# Side-chain swaps in an antibody Fv designed against a Roadblock/LAMTOR2 domain

An aspartate at the end of a helix marked the site examined here, on a Roadblock/LAMTOR2 domain-containing protein from Actinomycetes. Small alanine and threonine side chains preceded it, and a second helix carried several arginines. All structures and outcomes below were computed, and none rested on a binding measurement.

Target sequence: MDKEAVLKELTALRADVPGVTETATASVDGMLLVADTDEARPDVLAALAATTLGLGKSTGHETGMGELREVVVRCAGGHIVVYAVGKKALMVVLGDEGLDVARLHVRSRTTVQNLADLVEP

Starting antibody Fv: VH: QVQLVQSGAEVKKPGASVKVSCKGSGYTFTDHAIHWVRQAPGQRLEWIGEIFPLDSKTYYNQKFKGRVTLTVDISASTAYMELSSLRSEDTAVYYCARYNFDTPTGSSLDVWGQGTLVTVSS VL: DVVMTQSPLSLPVTPGEPASISCRSSQSRLPGKSRIFVNWYLQKPGQSPQLLIYGNSYRASGVPDRFSGSGSGTDFTLKISRVEAEDVGVYYCMQSSPTSSTFGQGTKVEIK

The predicted pose of the binder on its target:
């Protein structure tokens, strides 16, 4: 896995979407791959994001809605957004209260696609 | 092919308003932002603002705050820039450009409209 | 706001020779601590700007190999390995941000 290329994708997303504060990639098992973080503890974030994604996948499956794309967790202090990346990875995005969520969802499609190619060769 | 086609040249008096249109084709209009950039005669490019068509979220250059309004009509795949309280220094070519989210590692203004000359004279 | 400063502002060239344009940003990071990415545009006489380089170093579709971009932090460079007559025009760097895009002053490239 080209970790420098992964980091470039994460930093480009952070630059392009107002309100994104931190990003990371992890395996669906909760193992950190690459972090572009400042305040967050990236190993803890990876583990929590994997659990969140797993619950999202189960909910989508049980309700017949197909493949999970993302889970959005809205808190008083901001947003946590978890995207499925291929079959075995994820991207977690932390955003502040002003996160441009619609832009994040559109811009992240390219990021998620490029990350899938980088993490699952 | 991806295209942005703008409305024709306009001549306005000081104090009036102008509304320039920008029709996108060859791509999913709601997947990319539209930026507006102007160029006064012999001068550099100047960013005006941008709009994301999916939710009409806008960001403006503070220089134009209160005078510029960006809107979209999704069903027509068309963006609009309205500039009010025109002054002679607003004489410029106004461009729309697509901010392409699909490029690897960073987004860019990859497709530009042909430009719309707005002349403000008494 | 990020200020983008180009050098030189005027660049007379002889066809077949290399050219280099520098762009410096006033800060190394955007709000939210994201890195600055620089795009390069060419505006040929009487035409709309056209994208040459995005993301510091990637050539846009249809751009010849003689154009290359490099740089990081605050210092960015566009190089033309062998200038051709059709390369005349004004070159702009732009910092890549949806909320506060900023252009450099432009570098006018013209044949000696």
């Amino acid at each position: 896995m080209d970790k420098e290329a992964v980091l470039k994708e994460l930093t480009a997303l952070r630059a392009d979407v107002p309100g994104v504060t931190e990003t990371a990639t992890a395996s669906v098992d909760g193992m950190l791959l690459v972090a572009d973080t400042d305040e967050a503890r990236p190993d803890v974030l990876a583990a929590l994001a994997a659990t969140t994604l797993g619950l999202g996948k189960s909910t989508g499956h049980e309700t017949g809605m197909g493949e999970l794309r993302e889970v959005v967790v809205r808190c008083a202090g901001g947003h946590i957004v978890v995207y499925a990346v291929g079959k075995k990875a994820l991207m977690v995005v932390l955003g502040d209260e002003g996160l441009d969520v619609a832009r994040l969802h559109v811009r992240s499609r390219t990021t998620v696609q490029n990350l899938a190619d980088l993490v699952e060769p | 092919q991806v295209q942005l086609v703008q409305s024709g040249a306009e001549v306005k008096k000081p104090g009036a308003s102008v509304k320039v249109s920008c029709k996108g084709s060859g791509y999913t209009f709601t997947d990319h932002a539209i930026h507006w950039v102007r160029q006064a005669p012999g001068q550099r490019l100047e960013w005006i603002g941008e709009i994301f068509p999916l939710d009409s979220k806008t960001y403006y250059n503070q220089k134009f705050k209160g005078r510029v309004t960006l809107t979209v009509d999704i069903s027509a795949s068309t963006a609009y820039m309205e500039l009010s309280s025109l002054r002679s220094e607003d004489t410029a070519v106004y461009y729309c450009a697509r901010y392409n989210f699909d490029t690897p590692t960073g987004s860019s203004l990859d497709v530009w409209g042909q430009g719309t000359l707005v002349t403000v004279s008494s | 706001d990020v200020v983008m400063t180009q050098s030189p502002l005027s660049l007379p060239v002889t066809p077949g020779e290399p050219a280099s344009i520098s762009c410096r940003s006033s800060q190394s990071r955007l709000p939210g601590k994201s890195r600055i990415f620089v795009n390069w545009y060419l505006q040929k006489p009487g035409q709309s700007p056209q994208l040459l380089i995005y993301g510091n170093s990637y050539r846009a579709s249809g751009v010849p190999d003689r154009f290359s971009g490099s740089g990081s932090g605050t210092d960015f460079t566009l190089k033309i390995s062998r200038v051709e007559a059709e390369d005349v025009g004004v070159y702009y760097c732009m910092q890549s941000s949806p909320t506060s895009s900023t252009f450099g002053q432009g570098t006018k490239v013209e044949i000696k």

Residues were numbered sequentially along each chain. Binder residues are labelled heavy or light, and each trial was built on, and compared with, the running best.

## 1. Heavy Lys57 and light Arg35

Given heavy Lys57 to Tyr in CDR-H2 and light Arg35 to Trp in CDR-L1, the model expected diminished binding. Neither the start nor this variant could be placed reliably on the target, so contacts could not explain the cost of trading positive charges for aromatic rings.

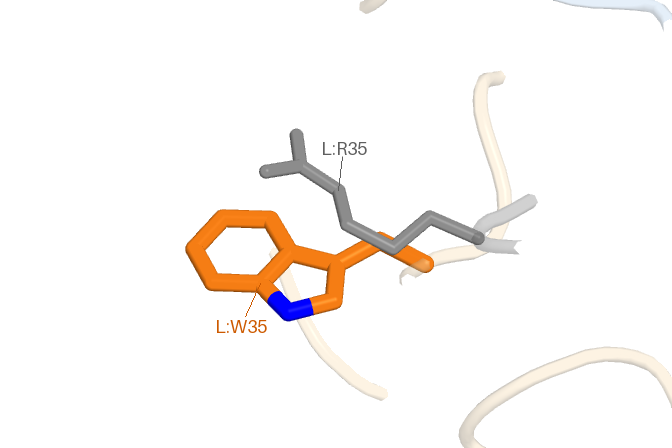
Light Arg35 to Trp, with the old binder laid onto the new pose (old side chain gray, new orange; target residues, blue elsewhere, were too distant to draw). Each close-up shows one of several predicted models, with close polar atoms joined by dashes; the text goes by what most predictions agree on, which may be fewer bonds.

## 2. Heavy Asp55 and Lys57

The variant with heavy Asp55 to Thr and heavy Lys57 to Pro behaved in the model as a compromised binder. These swaps removed charges from CDR-H2 and restricted its backbone, but the binding geometry remained uncertain, and the start stayed the running best.

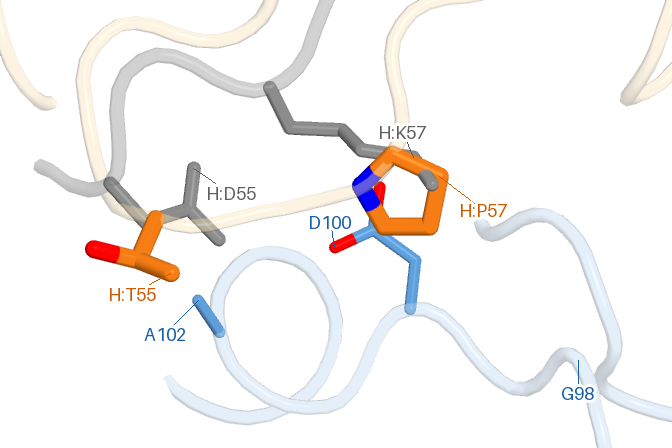
Heavy Asp55 to Thr and Lys57 to Pro, with target Gly98, Asp100 and Ala102.

## 3. Light Arg35

Light Arg35 to Pro was predicted to strengthen the interaction greatly. The complex now took a well-defined arrangement, with the proline resting against target Thr11. Its compact ring may have suited this patch of helix better than a long charged chain, while also stiffening CDR-L1. The swap was carried forward.

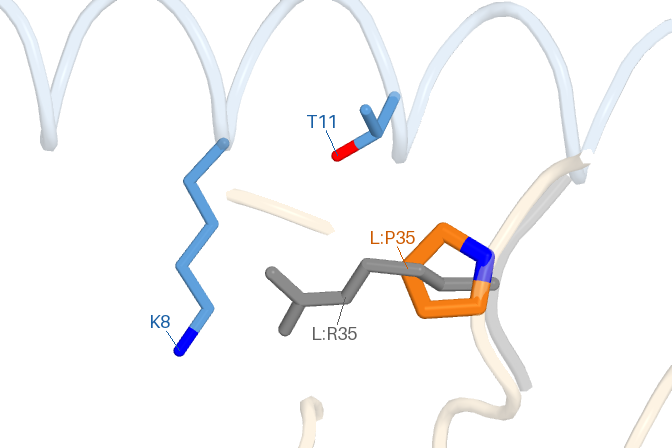
Light Arg35 to Pro, with target Lys8 and Thr11.

## 4. Light Pro35

With light Pro35 to Lys, weaker binding was expected. Packing against target Thr11 gave way to a glancing contact with Ala15. Elsewhere, light Ser34 and heavy Thr105 lost hydrogen bonds to target Ala15 and Glu9, respectively, and heavy Phe101 left target Val106. Such scattered losses suggested that proline helped seat both chains.

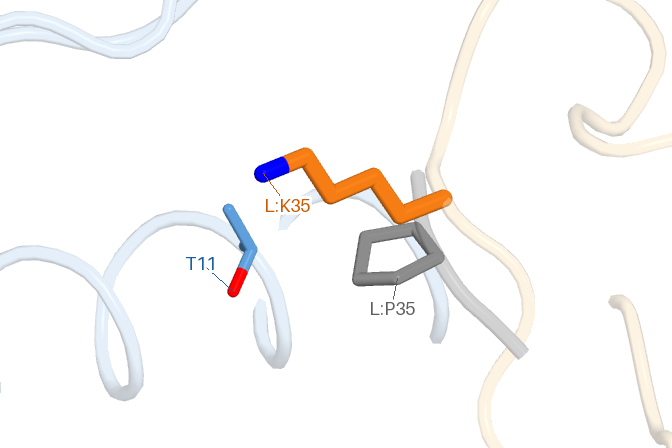
Light Pro35 to Lys, with target Thr11.

## 5. Heavy Gly106 and light Lys33

The variant combining heavy Gly106 to Lys with light Lys33 to Gly was modelled as an improved binder. In CDR-H3, glycine had only brushed target Ala12, Asp16 and Arg107, whereas lysine packed against Ala12 and Asp16 and formed a salt bridge with the latter. Light position 33 grazed target Arg14 before and after.

Heavy Thr105 gained a backbone hydrogen bond to target Arg107, and light Ser34 exchanged its bond to target Ala15 for packing against Arg14. The salt bridge was a plausible cause, but so was removing a positive charge near an arginine. Both swaps were kept.

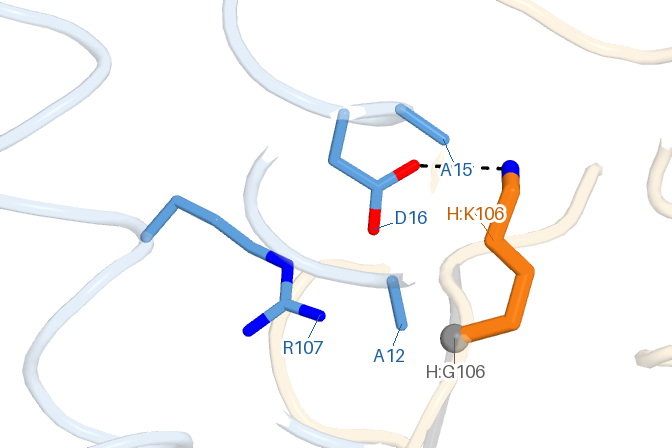
Heavy Gly106 to Lys, with target Ala12, Ala15, Asp16 and Arg107.

## 6. Heavy Ser107 and light Leu30

Together, heavy Ser107 to Thr and light Leu30 to Ile weakened the predicted interaction. Threonine preserved the serine's hydrogen bonds to target Asp16 and Arg107. Isoleucine added packing against target Ala15, whose backbone also regained its bond to light Ser34. These contacts did not account for the decline.

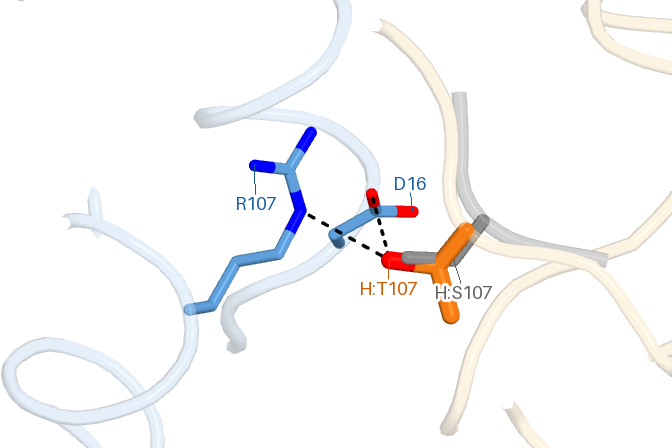
Heavy Ser107 to Thr, with target Asp16 and Arg107.

## 7. Light Phe37

Given light Phe37 to Val, the model expected sharply diminished binding. The CDR-L1 ring had covered target Thr11, Ala12 and Ala15, while valine made no lasting contact. Heavy Thr105 also lost its bonds to target Glu9 and Arg107, and heavy Lys106 its packing against target Ala12. These small helical residues apparently needed a large side chain to reach them.

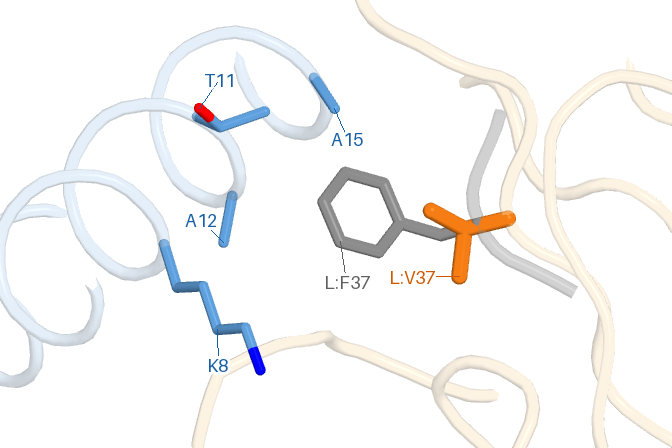
Light Phe37 to Val, with target Lys8, Thr11, Ala12 and Ala15.

## 8. Heavy Phe101 and Asp102

The CDR-H3 variant with heavy Phe101 to Ile and heavy Asp102 to Asn was predicted to be a poorer binder. Isoleucine still lay against target Val106 and Arg107, but lacked the phenylalanine's packing on Arg103 and backbone hydrogen bond to Thr110. Asparagine retained the aspartate's bond to target Thr110. Loss of the ring seemed the likelier cause, although neither swap was tested alone.

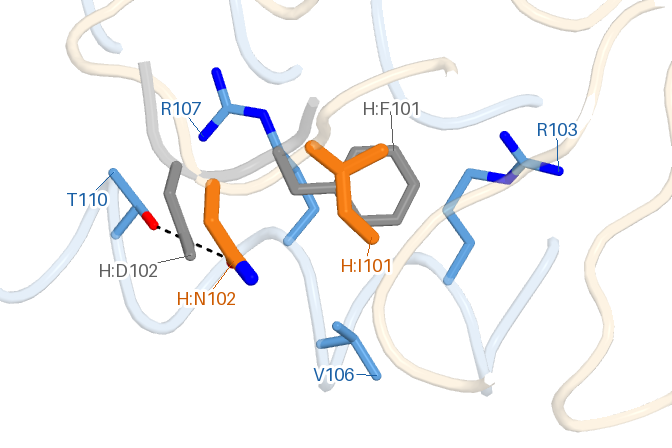
Heavy Phe101 to Ile and Asp102 to Asn, with target Arg103, Val106, Arg107 and Thr110.

## 9. Light Gly33 and Gly55

The computed effect of light Gly33 to Asp with light Gly55 to Gln was a weaker interaction. Marginal contacts became backbone hydrogen bonds to target Arg14 and Lys8, respectively, and heavy Lys106 gained a salt bridge with target Glu9. However, light Asp33 sat near target Asp38, and light Arg29 near target Arg14. Heavy Thr105 also lost contacts with target Lys8, Glu9 and Arg107. Like-charge repulsion and these losses may have outweighed the gains.

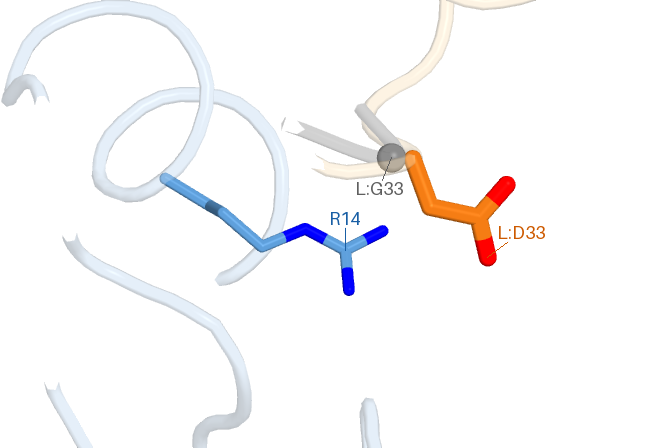
Light Gly33 to Asp, with target Arg14.

## 10. Light Ser57 and Tyr58

Given light Ser57 to Ala and light Tyr58 to Ser, the model expected essentially unaltered binding. The tyrosine had packed against and hydrogen-bonded to target Lys8, which the original serine merely skimmed. Neither replacement engaged the target, suggesting that this CDR-L2 contact was dispensable. The running best was retained.

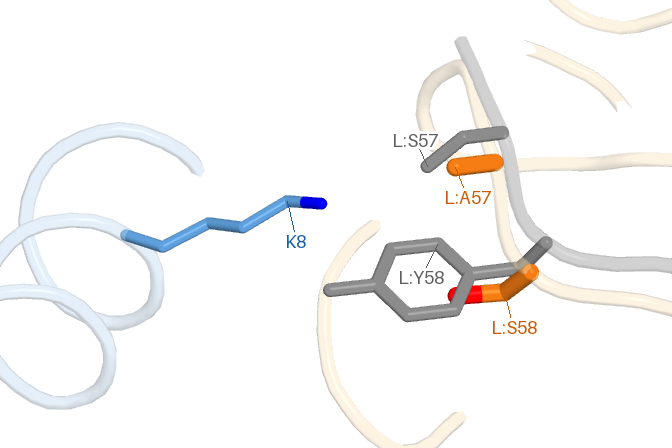
Light Ser57 to Ala and Tyr58 to Ser, with target Lys8.

## 11. Heavy Lys106 and Ser107

The variant with heavy Lys106 to Val and heavy Ser107 to Glu was modelled as a severely compromised binder. Valine kept contact with target Ala12 but could not form the salt bridge with Asp16. Glutamate preserved the backbone bond to target Asp16, yet replaced a hydrogen-bonding hydroxyl with a like charge. Heavy Thr105 and light Ser34 lost contacts too. Reversing the charge facing this aspartate probably contributed.

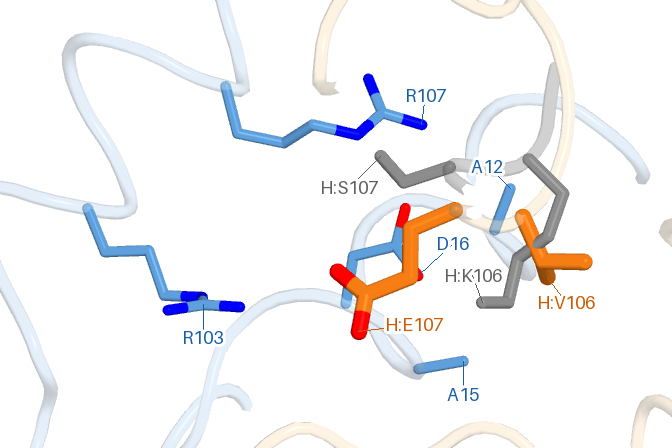
Heavy Lys106 to Val and Ser107 to Glu, with target Ala12, Asp16 and Arg107.

## 12. Heavy Asp55

Heavy Asp55 to Glu was predicted to weaken the interaction greatly. The aspartate had packed against target Ala102 despite lying close to Asp100, and with glutamate the binder could no longer be positioned with confidence. The extra methylene may have worsened that repulsion, but no reliable contacts were available to support this.

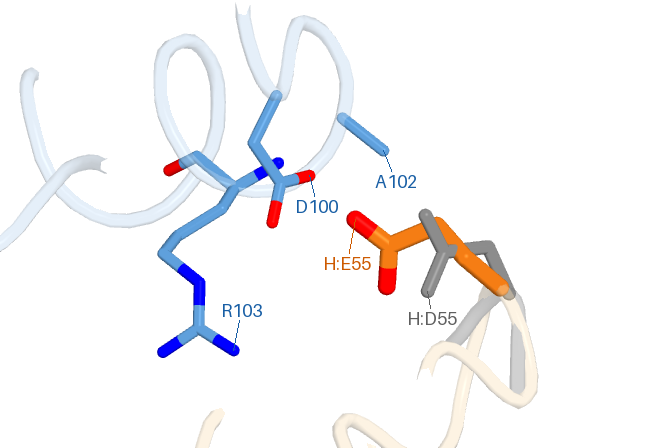
Heavy Asp55 to Glu, laid onto the earlier design's pose, with target Asp100, Ala102 and Arg103.

## 13. Heavy Thr103 and Ser107

With heavy Thr103 to Ser and heavy Ser107 to Asp, much weaker binding was expected. The new serine hydrogen-bonded to target Asn114, and the aspartate formed a salt bridge with target Arg107. Yet heavy position 107 gave up its hydrogen bonds to target Asp16, and heavy Thr105 again lost contacts. As in trial 11, placing one carboxylate beside another appeared costly.

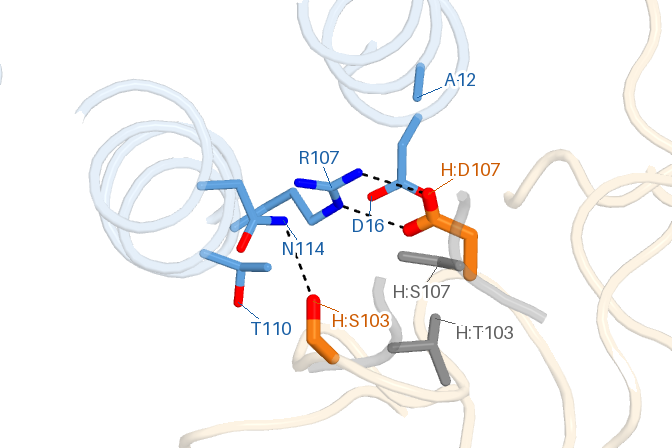
Heavy Thr103 to Ser and Ser107 to Asp, with target Asp16, Arg107, Thr110 and Asn114.

## 14. Light Gly32 and Tyr58

The variant with light Gly32 to Ser and light Tyr58 to Phe behaved in the model much like the running best. Serine lost the glycine's backbone hydrogen bond to target Arg14, while phenylalanine packed against target Lys8 without the tyrosine's hydrogen bond. Neither bond seemed essential, and the swaps were not adopted.

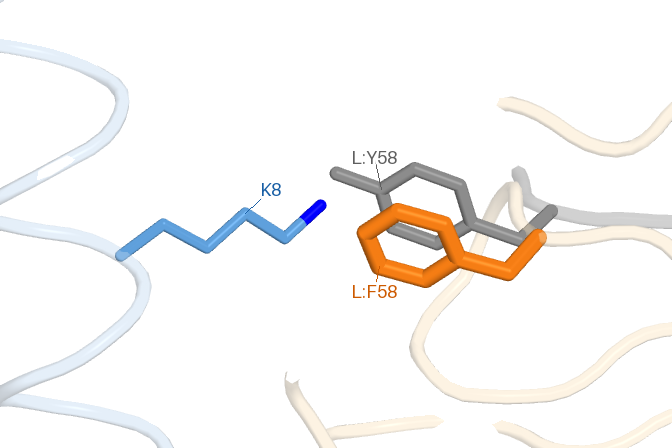
Light Tyr58 to Phe, with target Lys8.

## 15. Heavy Phe101 and Ser107

Heavy Phe101 to Gln with heavy Ser107 to His greatly weakened the computed interaction. The swaps removed both the ring lying across target Arg103, Val106 and Arg107 and the hydroxyl bonded to Asp16 and Arg107. No dependable arrangement emerged, so their effects could not be separated.

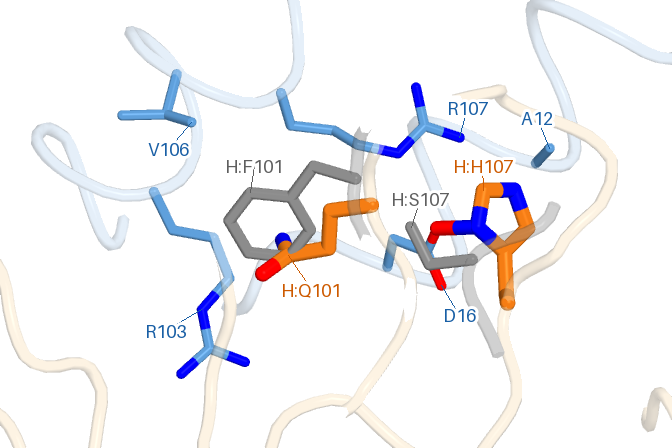
Heavy Phe101 to Gln and Ser107 to His, with target Asp16, Arg103, Val106 and Arg107.

## 16. Heavy Phe52

Given heavy Phe52 to Val, the model expected far poorer binding. This CDR-H2 ring had spanned target Ala102, Arg103 and Val106, whereas valine scarcely reached Arg103. As at light position 37, hydrophobic character seemed insufficient without the ring's reach and breadth.

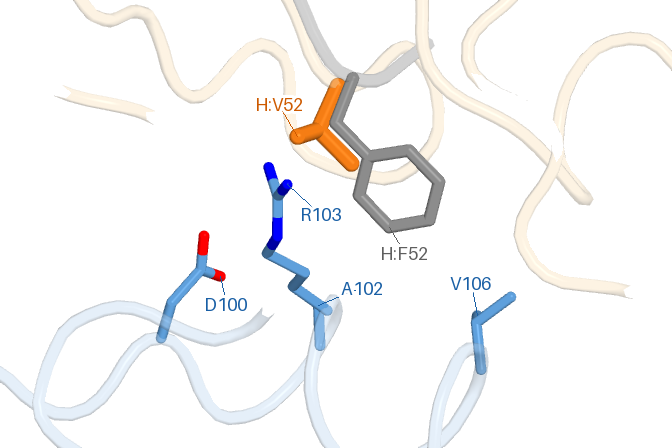
Heavy Phe52 to Val, with target Asp100, Ala102, Arg103 and Val106.

## 17. Heavy Tyr99 and light Ser96

The variant with heavy Tyr99 to Gln and light Ser96 to Leu was predicted to be a better binder. Glutamine only grazed target Asp16 and Arg103, giving up the tyrosine's hydrogen bond to Asp16. In CDR-L3, leucine just reached target Ala15, where serine had made no stable contact.

Heavy Phe101 lost its packing against target Val106, heavy Ser107 its bond to target Arg107, and light Pro98 its packing against target Asp16. The contacts therefore left the improvement unexplained. Both swaps were kept.

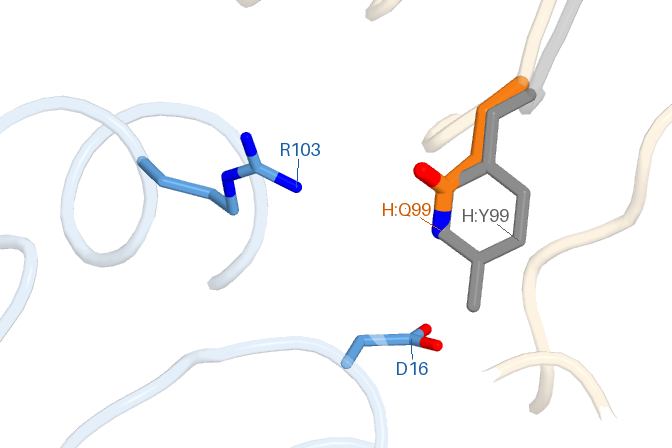
Heavy Tyr99 to Gln, with target Asp16 and Arg103.

## What the predictions favored

The design from trial 17 was the best overall, with predicted binding far better than that of the start. It carried heavy Tyr99 to Gln and Gly106 to Lys, together with light Lys33 to Gly, Arg35 to Pro and Ser96 to Leu.

Final sequence: VH: QVQLVQSGAEVKKPGASVKVSCKGSGYTFTDHAIHWVRQAPGQRLEWIGEIFPLDSKTYYNQKFKGRVTLTVDISASTAYMELSSLRSEDTAVYYCARQNFDTPTKSSLDVWGQGTLVTVSS VL: DVVMTQSPLSLPVTPGEPASISCRSSQSRLPGGSPIFVNWYLQKPGQSPQLLIYGNSYRASGVPDRFSGSGSGTDFTLKISRVEAEDVGVYYCMQLSPTSSTFGQGTKVEIK

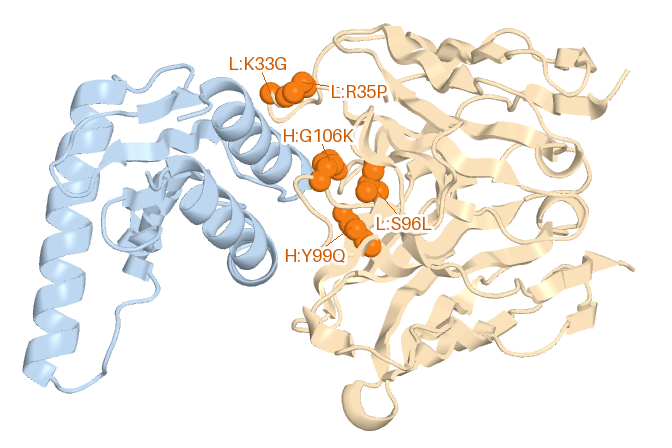
The final complex, with the target pale blue, the binder pale orange and side chains differing from the start as orange spheres.

The predictions favored aromatic packing on both helices. Light Phe37 covered target Thr11, Ala12 and Ala15, alongside the compact light Pro35, while heavy Phe52 covered target Ala102, Arg103 and Val106. Paired swaps also pointed to a ring at heavy position 101, and to a positive side chain at heavy 106 and a small hydroxyl at heavy 107 facing target Asp16. Heavy Thr105 linked the helices, and heavy Asp31 and Glu50 formed salt bridges with target Arg109 and Arg103, although none of these was varied.

Light Tyr58 appeared replaceable. The changes to avoid, according to the predictions, were shrinking heavy Phe52 or light Phe37 to valine, placing a long basic residue at light position 35, lengthening heavy Asp55 to glutamate and, on the evidence of paired swaps, setting an acidic side chain against target Asp16.